The target is a bacterial protein annotated as a restriction system protein Mrr-like N-terminal domain-containing protein.

Target sequence: MTRYDLPDILYKAIKDMGGQTNIIDVCKYVWEKYKTDLQHSGDLFYSWQYDIRWAATELRKSGRMKAAEISPRGIWEIV

Starting nanobody, numbered sequentially rather than by an antibody scheme: QVQLQESGGGLVQPGGSLRLSCAASGTGANIENMGWYRQAPGKERELVASILGDDFAVYAESVEGRFTISRDNVKNTLYLQMNSLKPEDTAMYYCRDVFGDSWGQGTQVTVSS

Predicted structure:
């Protein structure tokens, strides 16, 4: 598991939570489902919570997530 | 600008305990999304524990069950309670905003018989 797995994981996390959520609930979802993988991922374990913000940027670049200006403050929404 | 100051390190025997502190100060200081990291000589820096939002805590497998991350929002202070310390816990320990880019000077923990 690497940082490049995170965009699809993030998309699925938001979808599973009804299409909108916040970064803390994303981190909880990812930890619950991927704890062992994260603990054994080396570099990704160090940075994965930071890298979730990068994954959101990638989803916005690809048009899968709404721009920050469109969504309520602190809320991440899929398109 | 937020400033972070680590303290509480020291020399301790195997099986001993230490409590690290990370005091946050400055305009807009908050400790909502914080982590403890460590770096041993010749090794890469690693995440030890993090705490996000309403006390969601994450631990490295090597410290789970022995270390407890906590915070006091009134004092703007992050803590790491380290119990059952082992020689492999010897490292420089740093606190940092999980989403931030800045590192402090750290506090040294040395576990030696």
């Amino acid at each position: 598991m690497t940082r490049y797995d995170l965009p699809d994981i993030l998309y699925k996390a938001i979808k599973d939570m009804g299409g909108q959520t916040n970064i803390i609930d994303v981190c909880k979802y990812v930890w619950e489902k991927y704890k062992t993988d994260l603990q054994h991922s080396g570099d990704l374990f160090y940075s994965w919570q930071y890298d979730i913000r990068w994954a959101a940027t990638e989803l916005r670049k690809s048009g899968r997530m709404k721009a920050a200006e469109i969504s309520p403050r602190g809320i991440w929404e899929i398109v | 600008q937020v400033q972070l100051q680590e303290s509480g390190g020291g020399l301790v025997q195997p099986g001993g305990s230490l409590r690290l502190s990370c005091a946050a100060s400055g305009t807009g200081a908050n400790i909502e999304n914080m982590g403890w990291y460590r770096q041993a000589p010749g090794k890469e820096r690693e995440l030890v524990a993090s705490i996000l939002g309403d006390d969601f805590a994450v631990y490295a497998e090597s410290v789970e069950g022995r270390f407890t991350i906590s915070r006091d929002n009134v004092k703007n202070t992050l803590y790491l309670q380290m119990n059952s310390l082992k020689p492999e816990d010897t490292a420089m320990y740093y606190c940092r905003d999980v989403f931030g880019d800045s590192w402090g000077q750290g506090t040294q923990v040395t576990v030696s018989s």

Every structure and effect described here comes from comparing computed models of the complex, and none has been measured.

## Variant V98L

Within the binder, the V98L edit decreases predicted affinity for the target. V98, in CDR3, rests against the target's Q49, whereas the longer leucine only grazes Q49 and Y50. The binder's Y37 gains a hydrogen bond to the backbone of the target's Y46, but the binder's F99 loses its backbone hydrogen bond to the target's R53. The extra carbon seems to unsettle the loop without improving its fit, and the starting design remains the current lead.

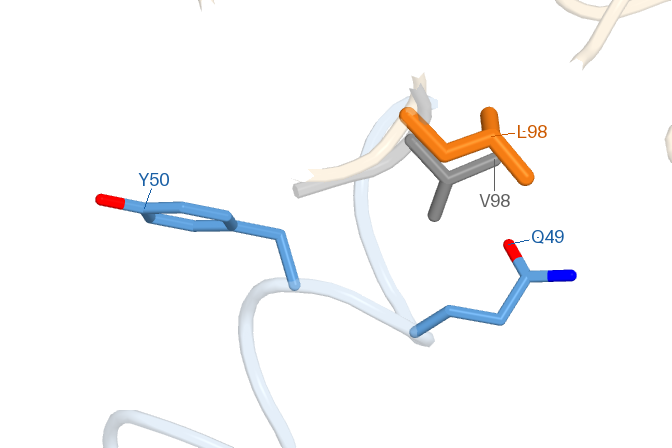
V98L beside the target's Q49 and Y50, with the old side chain in gray, the new one in orange and target residues in blue. Only one of the repeated predictions is pictured each time, with dashes for its possible hydrogen bonds; a bond that most other predictions lack is treated as absent in the text.

## Variant F56D

The binding prediction for F56D is a large loss. In CDR2, F56 lies against the target's C27, K28 and W31, a surface that offers a sulfur atom, the hydrocarbon stem of a lysine and an indole ring. With aspartate, the binder cannot be placed reliably. A carboxylate might pair with K28 in principle, but it is probably a poor substitute for a broad nonpolar ring.

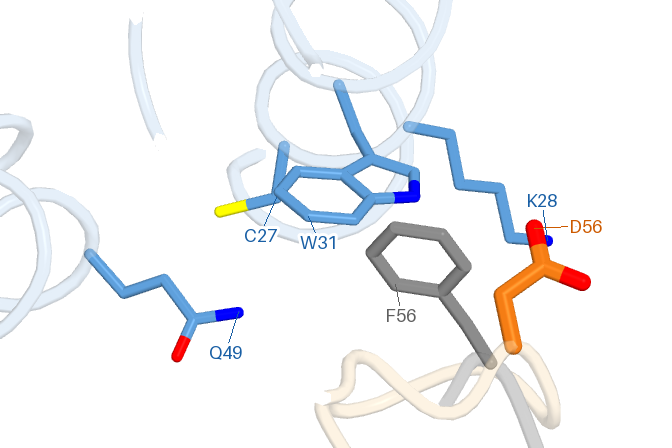
F56D laid onto the earlier design's pose, with the target's C27, K28, W31 and Q49.

## Variant F56Y

Variant F56Y has lower predicted affinity than the current lead. Tyrosine keeps the contacts with the target's K28 and W31 and reaches E32, with which it forms a hydrogen bond. However, both it and the binder's L52 lose their packing against the target's C27. The hydroxyl may draw the ring toward E32, and the new bond apparently does not repay the packing given up.

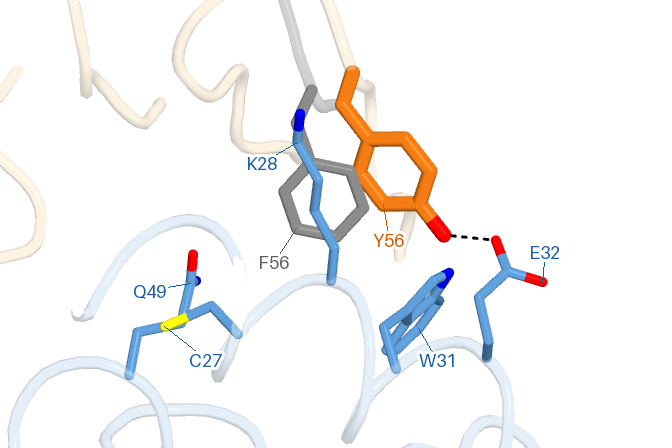
F56Y with the target's C27, K28, W31, E32 and Q49.

## Variant F56G

The model estimates that F56G greatly diminishes binding. Glycine removes the entire side chain that covers the target's C27, K28 and W31, and no dependable arrangement of the complex emerges. Since this edit adds no charge, it suggests that losing the ring is damaging in itself, although a more flexible backbone could also contribute.

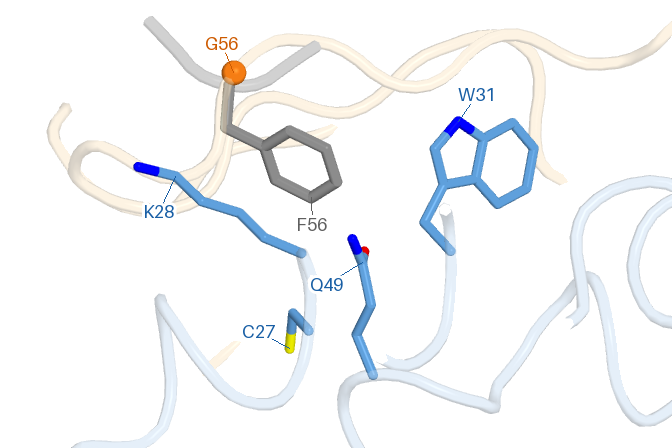
F56G superimposed on the earlier design's pose, with the target's C27, K28, W31 and Q49.

## Variant L52I

Predicted binding after L52I is on par with that of the current lead. Leucine at this CDR2 position contacts the target's C27 and Q49, while isoleucine keeps C27 and exchanges Q49 for I24. Farther away, the binder's E61 stops packing against the target's Q39. The two side chains are equal in size and similarly hydrophobic, which may explain why either serves. The edit is not carried forward.

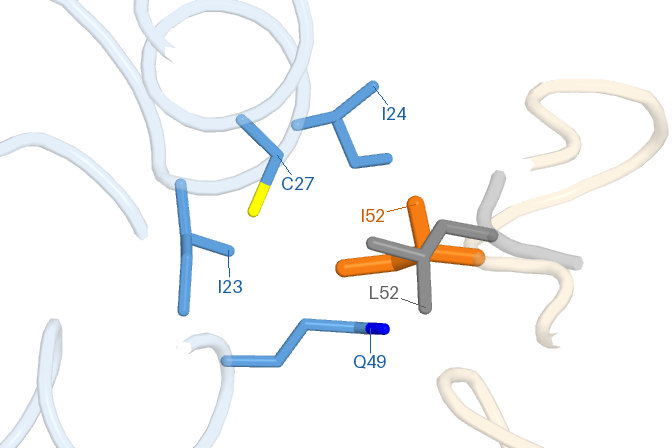
L52I among the target's I23, I24, C27 and Q49.

## Variant V58Y

With V58Y in place, predicted binding falls sharply. V58, in CDR2, sits against the target's W31, and the tyrosine variant has no well-defined position on the target. An aromatic ring can pair well with tryptophan, but here the space may be too tight for it, or too nonpolar for its hydroxyl.

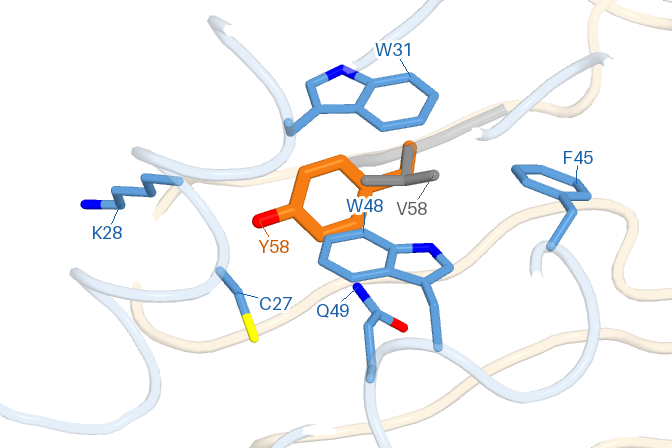
V58Y laid onto the earlier design's pose, with the target's C27, K28, W31, F45, W48 and Q49.

## Variant F56Q

The F56Q edit greatly decreases the binder's predicted affinity for the target, and the modelled docking becomes uncertain. Glutamine is uncharged and fairly long, but it is flexible and ends in a polar amide. Reach alone therefore seems insufficient to replace the flat face that phenylalanine presents to the target's C27, K28 and W31.

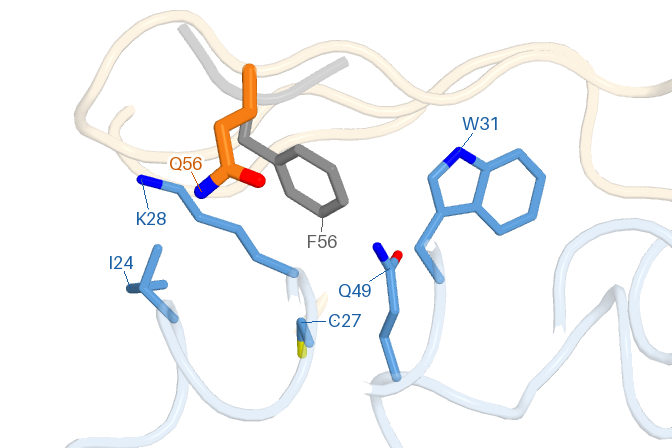
F56Q overlaid on the earlier design's pose, with the target's I24, C27, K28, W31 and Q49.

## Variant Y59F

For Y59F, the binding prediction is essentially no change. This CDR2 residue forms a backbone hydrogen bond with the target's Q39, and phenylalanine preserves it. Removing the side-chain hydroxyl leaves the main chain intact, which probably accounts for the tolerance. The current lead keeps Y59.

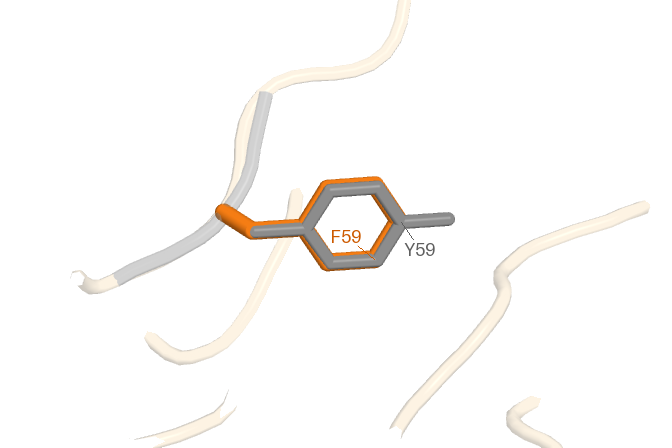
Y59F, with no target residue close enough to be drawn.

## Variant R96S

Variant R96S is similar to the current lead in predicted affinity. R96, at the base of CDR3, only brushes the target's Y46, and serine makes no consistent contact with the target. A salt bridge appears elsewhere, between the binder's D54 and the target's K28, without a net benefit. The arginine seems to contribute little to the interface, and the edit is not adopted.

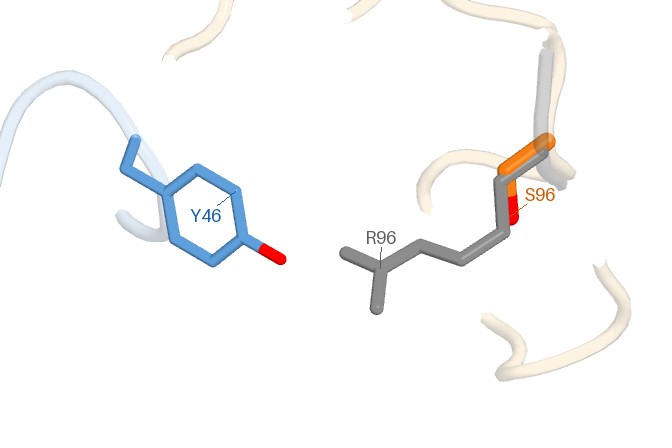
R96S near the target's Y46.

## Variant F56T

By the model's estimate, F56T diminishes binding severely, leaving no trustworthy placement of the binder. Threonine is short, branched and partly polar, so it probably cannot span the target's C27, K28 and W31. Aspartate, glycine, glutamine and threonine thus all incur large predicted losses, while tyrosine, which retains the ring, costs less.

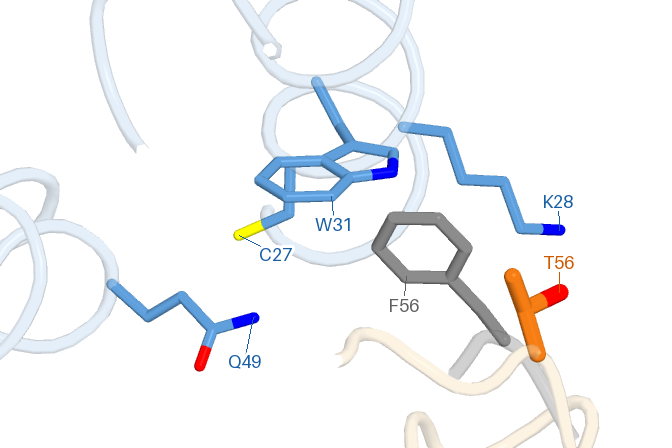
F56T laid onto the earlier design's pose, with the target's C27, K28, W31 and Q49.

## Variant S50A

Binding after S50A is predicted to be far worse than that of the current lead. S50, in CDR2, forms a hydrogen bond with the target's Q49. Alanine differs only in lacking the hydroxyl, yet the model no longer settles on a binding mode. The bond is probably important because Q49 also lies against the binder's L52, V98 and F99, and an amide enclosed by nonpolar groups is costly to leave unpaired.

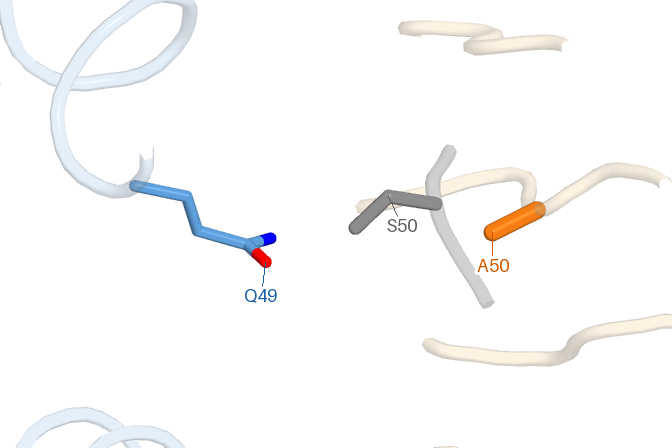
S50A beside the target's Q49.

## Variant F99A

With F99A in place, expected binding drops steeply. F99, in CDR3, packs against the target's I23, Q49 and R53 and makes a backbone hydrogen bond with R53. The alanine variant cannot be positioned with confidence. Because alanine retains the backbone groups, the likelier cause is the missing ring, whose broad contact a methyl group cannot reproduce.

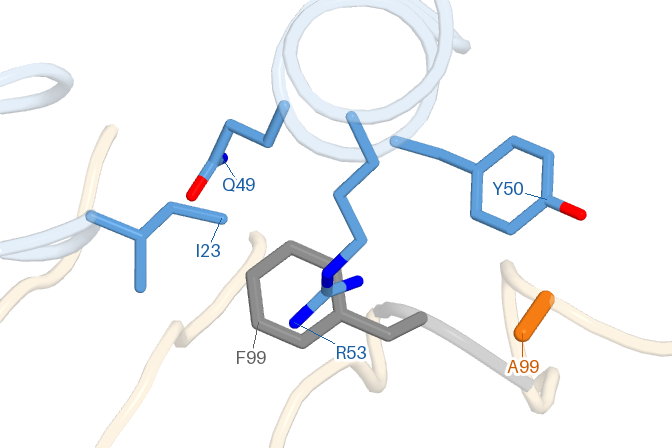
F99A with the target's I23, Q49, Y50 and R53.

## Variant G53F

Within the binder, G53F causes a large decrease in predicted affinity. G53, in CDR2, makes only glancing contact with the target's I24, and phenylalanine yields no reliable complex. The contacts do not establish why. The ring may lack room, or the loop may need a backbone conformation that glycine adopts more easily than other residues.

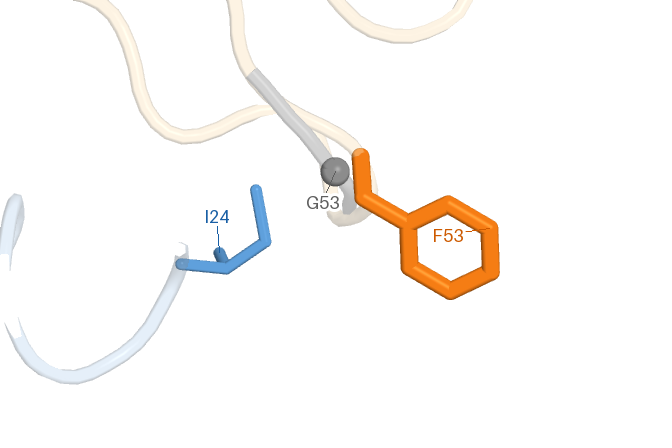
G53F near the target's I24.

## Variant L52P

The prediction for L52P is a large loss of binding, with the binder's orientation left in doubt. Proline is too compact to reproduce leucine's reach to the target's C27 and Q49. It also restricts the backbone and removes an amide hydrogen, which could distort CDR2. Given that isoleucine is tolerated, the position appears to need a sizeable aliphatic side chain on an ordinary backbone.

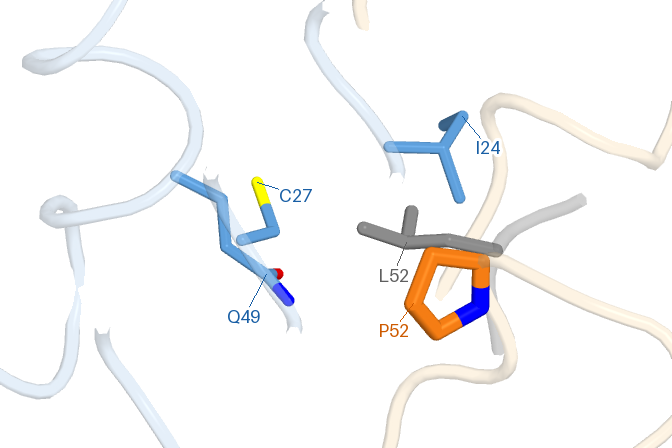
L52P superimposed on the earlier design's pose, with the target's I24, C27 and Q49.

## Variant V58H

Variant V58H has much lower predicted affinity than the current lead. Valine's contact with the target's W31 gives way to a complex that the model cannot define with any certainty. Histidine is smaller than tyrosine, but it likewise brings both bulk and polarity to a nonpolar contact, and either property could be responsible.

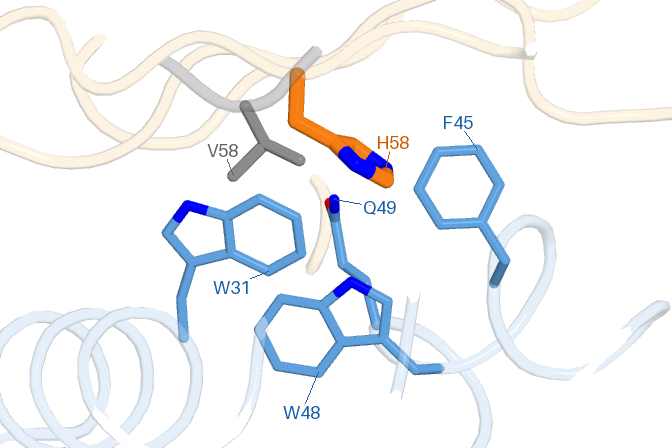
V58H with the target's W31, F45, W48 and Q49.

## Variant V58S

The model estimates that V58S strongly diminishes binding, and again it finds no convincing placement. Serine is smaller than valine, so crowding cannot explain every loss at this position. It may make too little contact with the target's W31, or its hydroxyl may give up water without finding a partner among the aromatic rings.

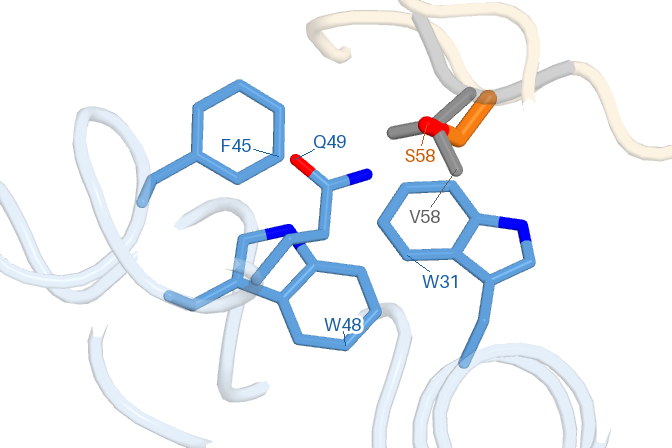
V58S with the target's W31, F45, W48 and Q49.

## Variant V58A

Predicted binding after V58A is better than that of the current lead. Alanine still packs against the target's W31, and the binder's F56 gains a contact with the target's W48. Trimming valine may let CDR2 settle closer to the two tryptophans. Since alanine differs from serine only by a hydroxyl, the loss with serine more likely reflects polarity than small size. The V58A variant becomes the current lead.

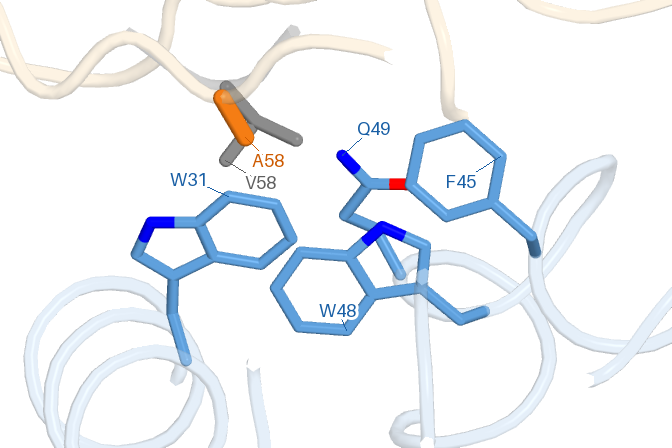
V58A with the target's W31, F45, W48 and Q49.

## Variant N33F

With N33F added to the current lead, predicted binding rises. N33, in CDR1, has only marginal contact with the target's I24, whereas phenylalanine packs against both I23 and I24. The binder's L52, which touches the target's I24 in the V58A design, now contacts Q49 instead. Covering two isoleucines with a nonpolar ring plausibly extends the hydrophobic interface, and the edit is retained.

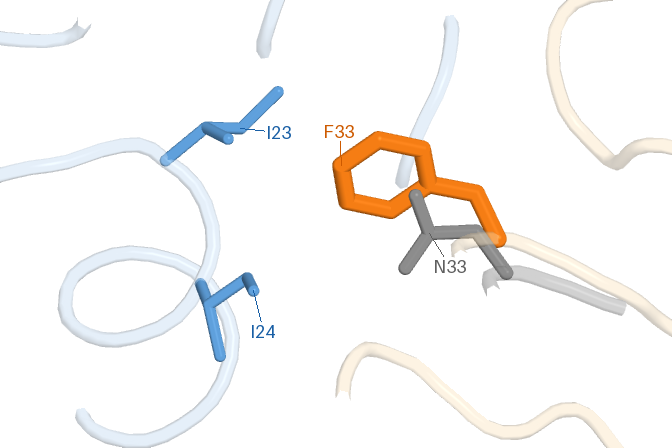
N33F against the target's I23 and I24.

## The final design and the target's preferences

The best design overall combines V58A and N33F. Its interface is modelled with confidence, and its predicted binding is far better than that of the starting design.

Final sequence: QVQLQESGGGLVQPGGSLRLSCAASGTGANIEFMGWYRQAPGKERELVASILGDDFAAYAESVEGRFTISRDNVKNTLYLQMNSLKPEDTAMYYCRDVFGDSWGQGTQVTVSS

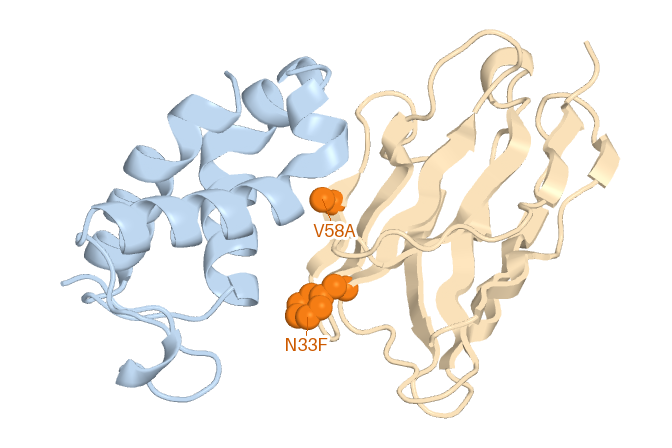
The whole final complex, with the target in pale blue, the binder in pale orange and the side chains that differ from the start as orange spheres.

The predictions favor a binder that covers the target's largely helical face with well-fitted nonpolar side chains. Three phenylalanines provide much of this cover: F33 on the target's I23 and I24, F56 on C27, K28, W31 and W48, and F99 on I23, Q49, Y50 and R53. Binder position 52 accepts leucine or isoleucine against the target's C27, while position 58 does best with a small, nonpolar alanine against W31. Amid this packing, the predictions favor keeping the S50 hydroxyl as a partner for the target's Q49.

The binder's framework supplies further contacts, whose importance no edit tests. Y37, L47 and A60 cover the target's F45 and Y46, while E61 and E64 make polar contacts with its K35, Q39 and H40. Binder positions 59 and 96 tolerate the substitutions tried there.

The predictions disfavor removing the rings at binder positions 56 and 99 or the hydroxyl at 50, and placing polar or bulky side chains at 58, proline at 52 or a large ring at 53. Even modest additions, a hydroxyl at 56 or a carbon at 98, lower predicted binding. Added bulk is favored at position 33, where a weakly engaged polar residue gives way to a ring that meets the target's hydrophobic surface.